The starting design is a 75-residue minibinder that lays its first helix across a pyridoxamine 5'-phosphate oxidase family protein from Thermophilibacter mediterraneus, with support from its other helices and an early loop.

Target sequence: MSSECVSAQSCIDLLRQIRDVSFATVDESGAPQARIIDIMLAEPGAAIFCTARGKEFYRQLVEDGRVVVTGLTEGFEMIRLQGRAHRLPEDQLGLCEHSGAAAGADATEEARTD

Starting binder: LPSLKEALPSEKMRAAFLLAIPKVDMKGRKKGVVTRREVREFVREARKKKGVSKADEKIVAEYLIAVARERYPVN

Backbone model:
Amino acid sequence: MSSECVSAQSCIDLLRQIRDVSFATVDESGAPQARIIDIMLAEPGAAIFCTARGKEFYRQLVEDGRVVVTGLTEGFEMIRLQGRAHRLPEDQLGLCEHSGAAAGADATEEARTD
Amino acid sequence: LPSLKEALPSEKMRAAFLLAIPKVDMKGRKKGVVTRREVREFVREARKKKGVSKADEKIVAEYLIAVARERYPVN
Repeated sequence: MSSECVSAQSCIDLLRQIRDVSFATVDESGAPQARIIDIMLAEPGAAIFCTARGKEFYRQLVEDGRVVVTGLTEGFEMIRLQGRAHRLPEDQLGLCEHSGAAAGADATEEARTD
Repeated sequence: LPSLKEALPSEKMRAAFLLAIPKVDMKGRKKGVVTRREVREFVREARKKKGVSKADEKIVAEYLIAVARERYPVN
């Protein structure tokens, strides 16, 4: 599956299985930032995760939104999901406490490994 | 499993679920297992904060139990 031909949904599903994956984001100066995030759910077309509203990571997602998510499978293949983070609707969110907002990332092309 | 919107059609139900799931996940990471009672307690707390009915609370809890079982035993 992942090593030969990987759909965007397969990449999302694999990132969920890996759990702790790296999110690269862009800060206000245009510089890259990265941190480890736990993927909470794999949904059709989106990986759902949570972050605290007061953190720089949250601000980078809300103000810019570009993300690249990388993970390493048990088979030592790198999974890469390029996309944009989106807030789930505010009136649906229960994450404005210490967990922050849930967001999903849209899948893009390059899911194959290095 | 059905998607979040299929299982939880109400916005308030989805909000409660999203508030509860990181707490359940933290418990599962620490202990390697979570109980159905613990899941229901986290969901009840989230229900109260999001104004979800008791009937809808049960639906949220059952869906969260099913989701949690993808990662940990739920007793």

On helix 1, the binder's A15, F17, L18 and I21 cover a nonpolar patch formed by target M40, L41, L93 and A102. Binder D25, R29, E70 and R71 face a charged cluster of target R16, R19, D20 and D38. Below, residues belong to the binder unless marked as the target's. All structures and binding outcomes here are predictions, with no measurements behind them.

## Round 1

What do F17N, P22A and R29E do to the starting design?

They put it far behind in the prediction, with no reliable pose. F17 rests on target L41, P22 grazes target M40 and C50, and R29 forms salt bridges with target D20 and D38. Asparagine offers less nonpolar surface and glutamate may repel those acids, but their effects cannot be separated.

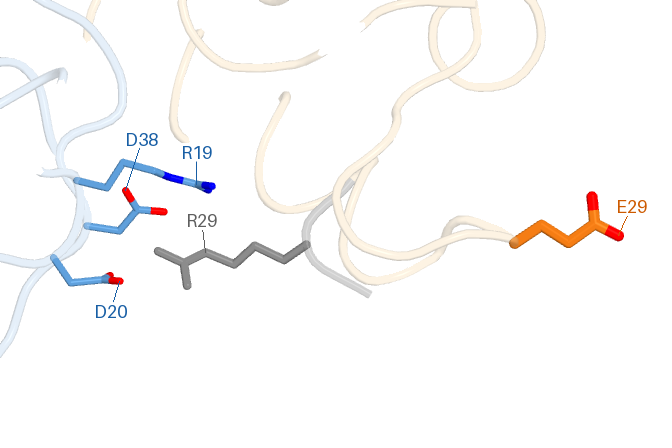
R29E beside target R19, D20 and D38, with the old side chain gray, the new one orange and target residues blue. Throughout, dashed lines are the polar contacts of just the one model drawn; a bond that most other predictions lack is treated as absent in the text.

## Round 2

How do A15N, L19N and K49R fare?

Predicted affinity decreases sharply, and the binder cannot be placed with confidence. A15 lies against target L93, while L19 and K49 only brush the target. Two polar amides may suit this largely nonpolar face poorly.

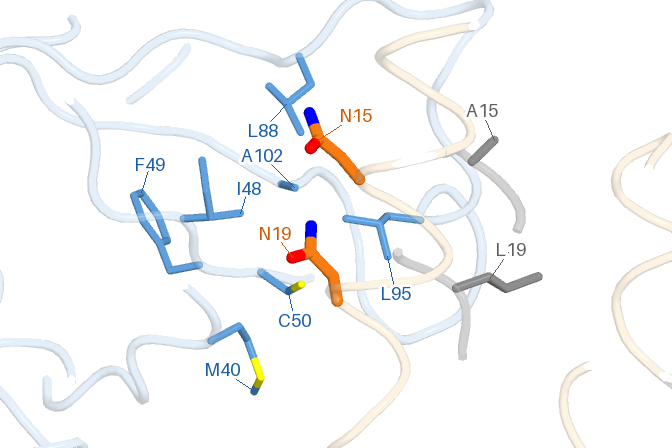
L19N and A15N near target M40, I48, L88 and L95.

## Round 3

What follows from L18F, D25Y, K49H and E70T?

This set is predicted to strengthen binding, and it becomes the parent, the design on which further swaps are made. Where L18 meets target A102, the larger F18 reaches target I48 and L88. Y25 gives up aspartate's salt bridge to target R19 but also its like-charge proximity to target D38, and it hydrogen-bonds to target R16 and the M40 backbone.

T70 replaces a salt bridge to target R16 with a hydrogen bond, and H49 stays marginal. Fuller packing and less repulsion plausibly help, though no swap is tested alone.

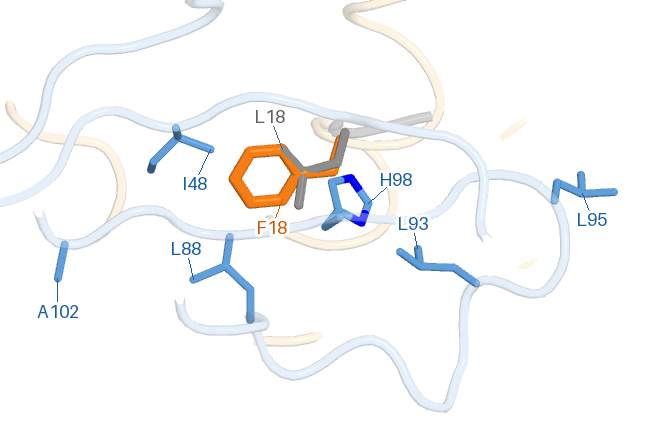
L18F among target I48, L88, L95 and A102.

## Round 4

Where do Y25S, R29E, K50Q and Y63F leave the design?

It comes out far behind the parent in the prediction and lacks a dependable pose. Serine is probably too short to reproduce Y25's bonds to target R16 and M40, while E29 again reverses the charge facing target D20 and D38. The swaps also alter K50, which contacts target Q92, and the peripheral Y63.

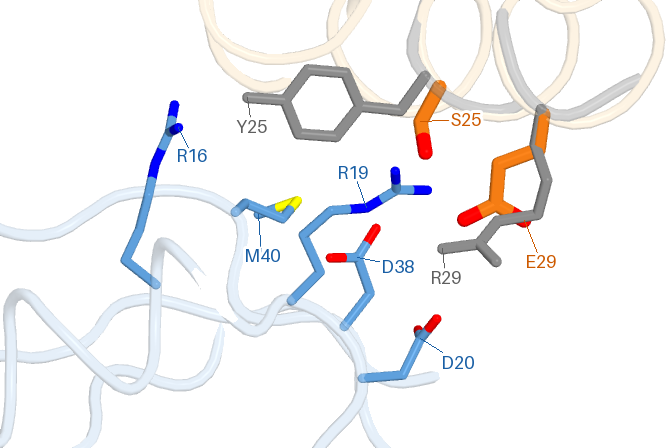
R29E and Y25S with target R16, R19, D20, D38 and M40.

## Round 5

What happens with L4H, A15W, F17L and R29H?

They are predicted to weaken binding greatly, and no trustworthy complex emerges. Histidine, mostly neutral, is an unlikely substitute in R29's salt bridges. Tryptophan may crowd target L93, and leucine may cover target L41 less well than F17. L4 bonds to target E43 through its backbone, so that contact says little about L4H.

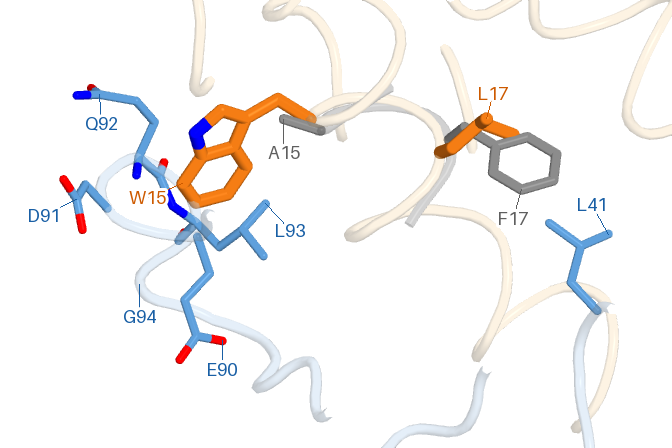
A15W and F17L near target L41, E90 and L93.

## Round 6

How does helix 1 respond to F17L, F18Y and L19F?

Predicted affinity falls steeply, leaving the pose uncertain. In the parent, F17 meets target L41, F18 meets target I48 and L88, and L19 meets target L95. The replacements remain largely hydrophobic, which suggests that shape matters here, or that tyrosine's hydroxyl is costly to bury.

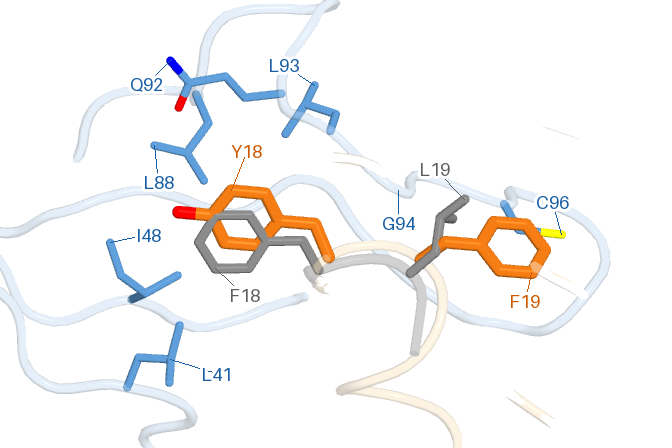
F18Y and L19F beside target L41, I48, L88 and L93.

## Round 7

What is the effect of I21L, R29K, K50Y and V67K?

The variant lands far behind in the prediction, without a credible placement. V67K puts a charge where valine touches target L41, one possible cause. The contacts of I21 with target M40, R29 with the target's acids and K50 with target Q92 are all at stake too.

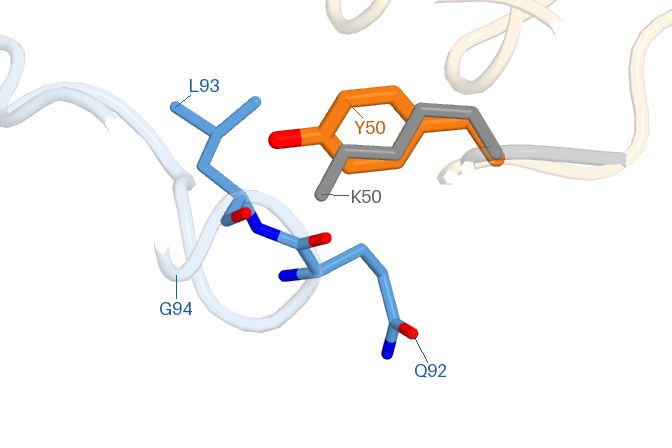
K50Y next to target Q92, L93 and G94.

## Round 8

What comes of L4I, V67I and Y72F?

Predicted affinity decreases greatly, and the modelled pose is unreliable. Phenylalanine lacks the hydroxyl with which Y72 can hydrogen-bond to target R19, and the isoleucines change shape near target E43 and L41. These contacts do not readily explain so large a loss.

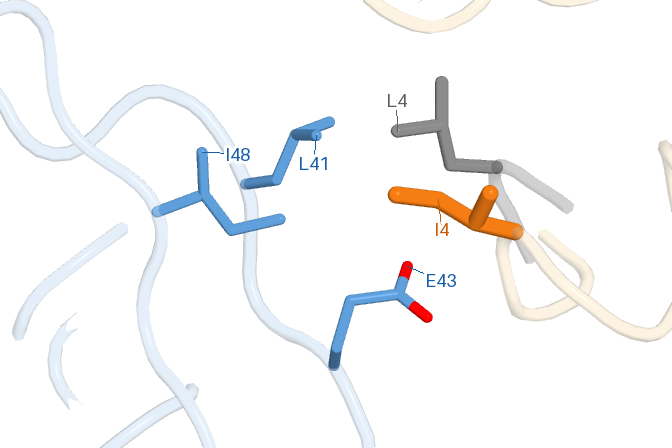
L4I with target L41, E43 and I48.

## Round 9

How do S3L, L4F, F18Y and K50Y compare with the parent?

They come out far behind in the prediction, with no well-defined docking. Bulkier residues arrive near target E43 and Q92, and F18Y again brings a hydroxyl toward target I48 and L88. Its recurrence makes it a suspect, though it never appears alone.

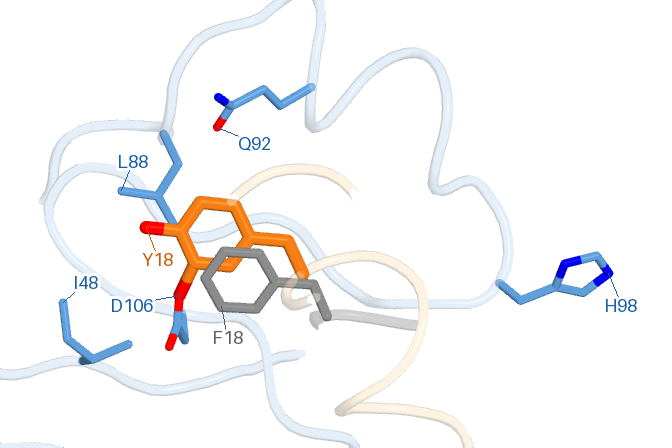
F18Y near target I48, L88, Q92 and H98.

## Round 10

What results from F18L, I21V, Y25V and T70Y?

Binding is predicted to weaken sharply, and the binder's position is unresolved. Three side chains on helix 1 shrink, probably loosening the fit against target I48, L88 and M40. Valine also cannot make Y25's side-chain hydrogen bonds, and T70Y may disturb another bond to target R16.

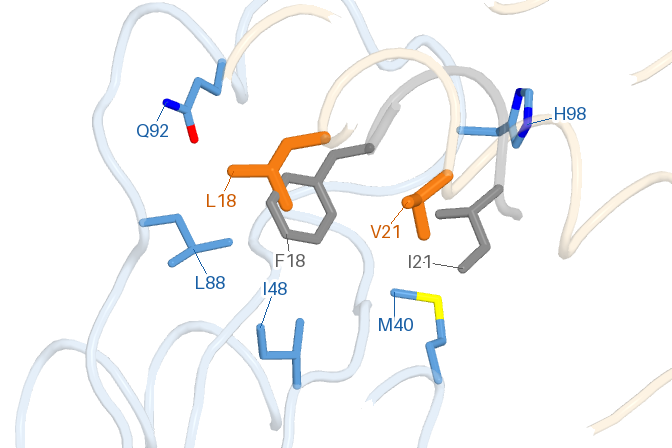
F18L and I21V beside target M40, I48 and L88.

## Round 11

Which way do E11I, F18A and K50R move the prediction?

Predicted affinity drops a long way, with no convincing pose. Alanine removes the ring that reaches target I48 and L88, likely leaving a gap. Any separate effect of I11 near target P89, or R50 near target Q92, is hidden.

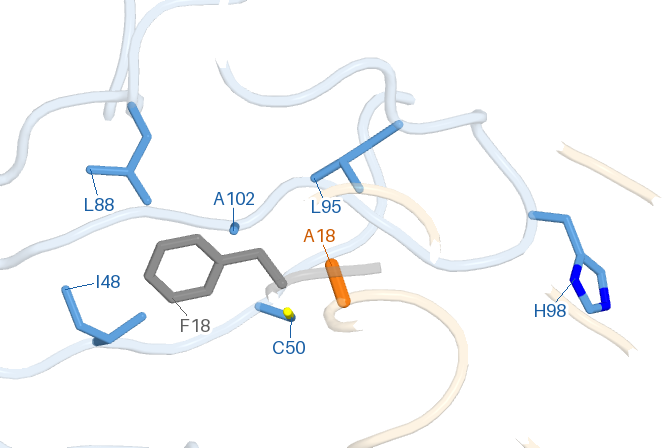
F18A among target I48, C50, L88 and L95.

## Round 12

How does the design fare with S3T, E11I, I21L and H49K?

It comes out far ahead in the prediction and is the new parent. S3 and E11 scarcely reach the target, whereas T3 settles on target P44 and I11 on target P89 and E90. L21 keeps the contact with target M40, and the restored K49 has no steady partner.

Added nonpolar surface against two prolines may explain the gain, along with removing an acid near target E90. E11I and I21L also appear in earlier losing sets, so a losing combination does not condemn each member.

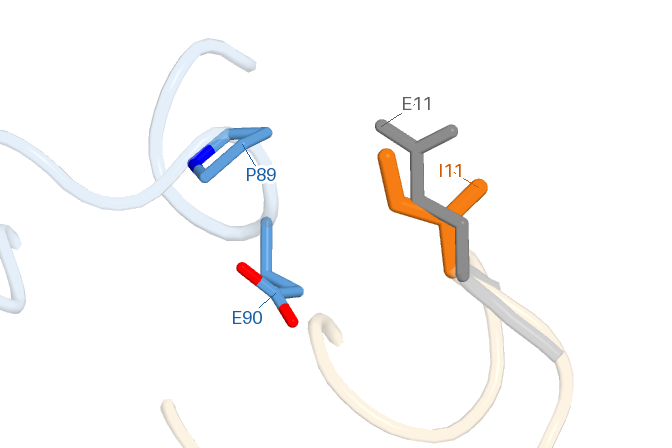
E11I beside target P89 and E90.

## Round 13

What do T3I, L4S, I11H and R71D bring?

Predicted affinity decreases. I3, S4 and H11 keep or add contacts around target E43, P44 and P89, though S4 loses leucine's packing on target L41. D71 pairs with target R16 and R19 but gives up arginine's salt bridge to target D38 and hydrogen bond to the target I39 backbone.

Y25 and T70 also lose hydrogen bonds, and V67 leaves target L41. Matching the nearby positive charges apparently does not make up for these losses.

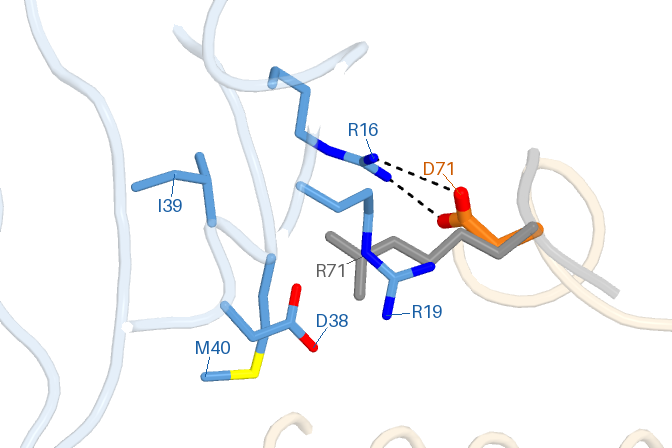
R71D with target R16, R19, D38 and I39.

## Round 14

Where do L4H, I11N, V67F and R71V lead?

The prediction puts them far behind the parent. H4 adds hydrogen bonds to target E43 and Q92, and F67 stays on target L41. However, N11 leaves target P89 and E90 for D91, V71 loses the links to target D38 and I39, and the salt bridge from R14 to target E90 disappears. Those losses seem to outweigh the new bonds.

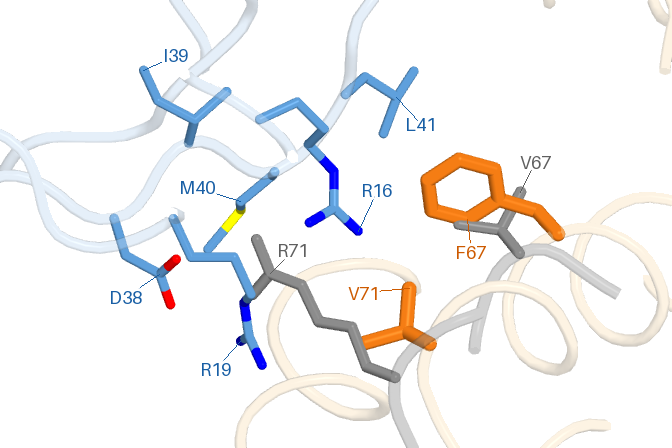
R71V and V67F near target R16, R19, D38 and L41.

## Round 15

What changes with L19Q, R71A and Y72G?

The swaps are predicted to weaken binding greatly, and the pose shifts. Q19 loses leucine's contact with target C96. A71 touches target R16 but no longer holds target D38 or I39, and G72 drops the hydrogen bond to target R19. Trimming both long side chains may release this end of the binder.

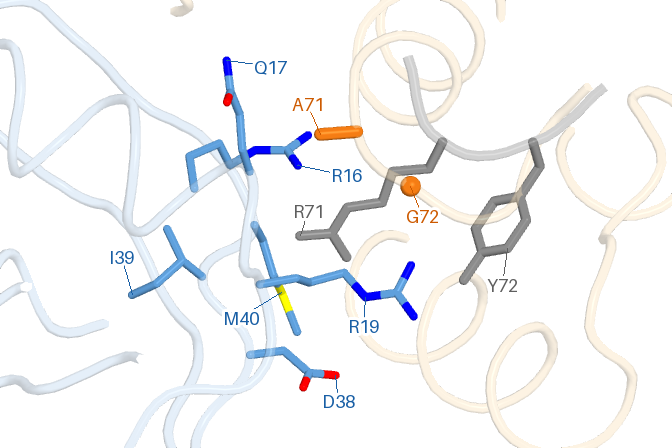
R71A and Y72G beside target R16, R19, D38 and I39.

## Round 16

How do R36K, K50Y and Y72N turn out?

Predicted affinity increases, and all three pass into the parent. K50 lies against target L93, while Y50 spans target L93 and L95, a broader nonpolar contact that may account for the gain. Position 36 has no steady target contact either way, and N72 gives up the bond to target R19, showing that it is dispensable here.

Elsewhere, L21 picks up target L41 as V67 lets go. The earlier losses with K50Y may reflect its companion swaps or a different parent.

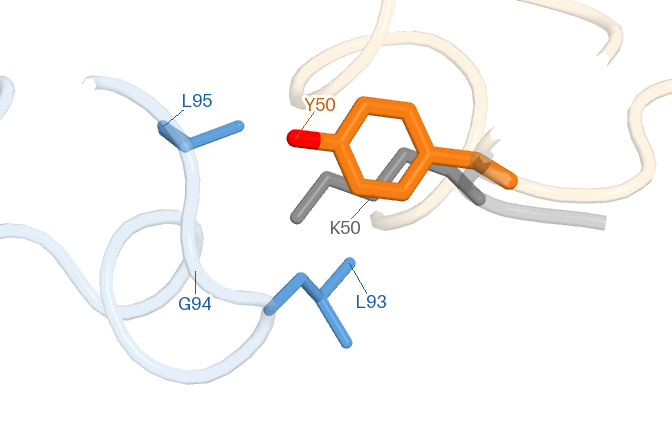
K50Y against target L93, G94 and L95.

## Round 17

What do P22I, Y25M, Y63K and R71K do together?

They fall far behind in the prediction, with no secure pose. Methionine lacks Y25's hydroxyl, and lysine keeps R71's charge without the branched head that can engage target D38 and I39 at once. P22I may also reshape helix 1 over target M40, while Y63 has only a faint contact to lose.

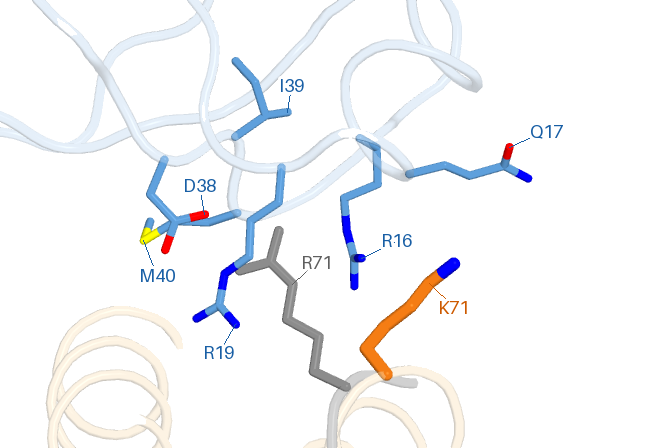
R71K near target R16, R19, D38 and I39.

## Round 18

What is the outcome of T3I, I11Q, L19Y and R71L?

Predicted affinity decreases sharply, and the binder shifts. Q11 loses isoleucine's packing on target P89, E90 and L93, and L71 trades target D38 and I39 for M40 and a backbone bond to target R19. Y25 loses its bond to target R16. New contacts from L1, I3 and Y19 apparently cannot compensate.

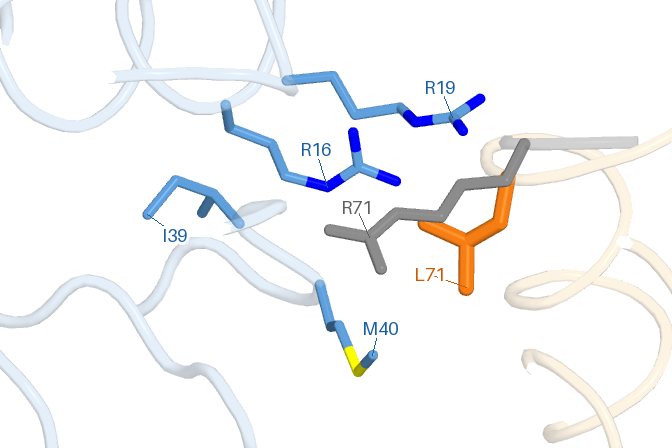
R71L with target R16, R19, I39 and M40.

## What the predictions favor

The best design comes from round 16 and is far ahead of the start in the prediction, with a confidently modelled interface. It carries S3T, E11I, L18F, I21L, D25Y, R36K, K50Y, E70T and Y72N.

Final binder: LPTLKEALPSIKMRAAFFLALPKVYMKGRKKGVVTKREVREFVREARKKYGVSKADEKIVAEYLIAVARTRNPVN

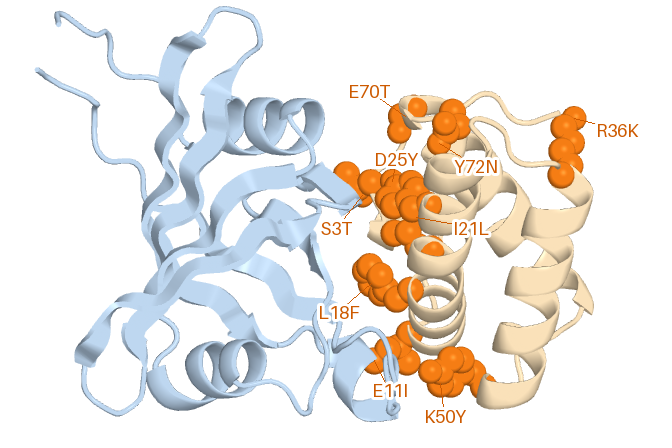
The final complex, with the target pale blue, the binder pale orange and side chains that differ from the start as orange spheres.

Because swaps always come in groups, preferences at single positions are inferences. The predictions favor a closely fitted nonpolar face centered on F18, whose ring meets target L41, I48, L88, L95 and A102. Beside it, F17, L21 and P22 cover target M40 and L41. Further packing comes from I11 on target P89, a small A15 and an aromatic Y50 on target L93, and T3 on target P44.

At the charged cluster, they favor side chains with the right reach and hydrogen-bonding groups: R29 for target D20 and D38, R71 for target D38 and the I39 backbone, and Y25 and T70 for target R16. R14 adds a salt bridge to target E90 at the other end of helix 1.

The predictions disfavor sets that shrink F18 or give it a hydroxyl, replace F17 or Y25, make position 11 polar, or remove R29 or R71, even in exchange for lysine.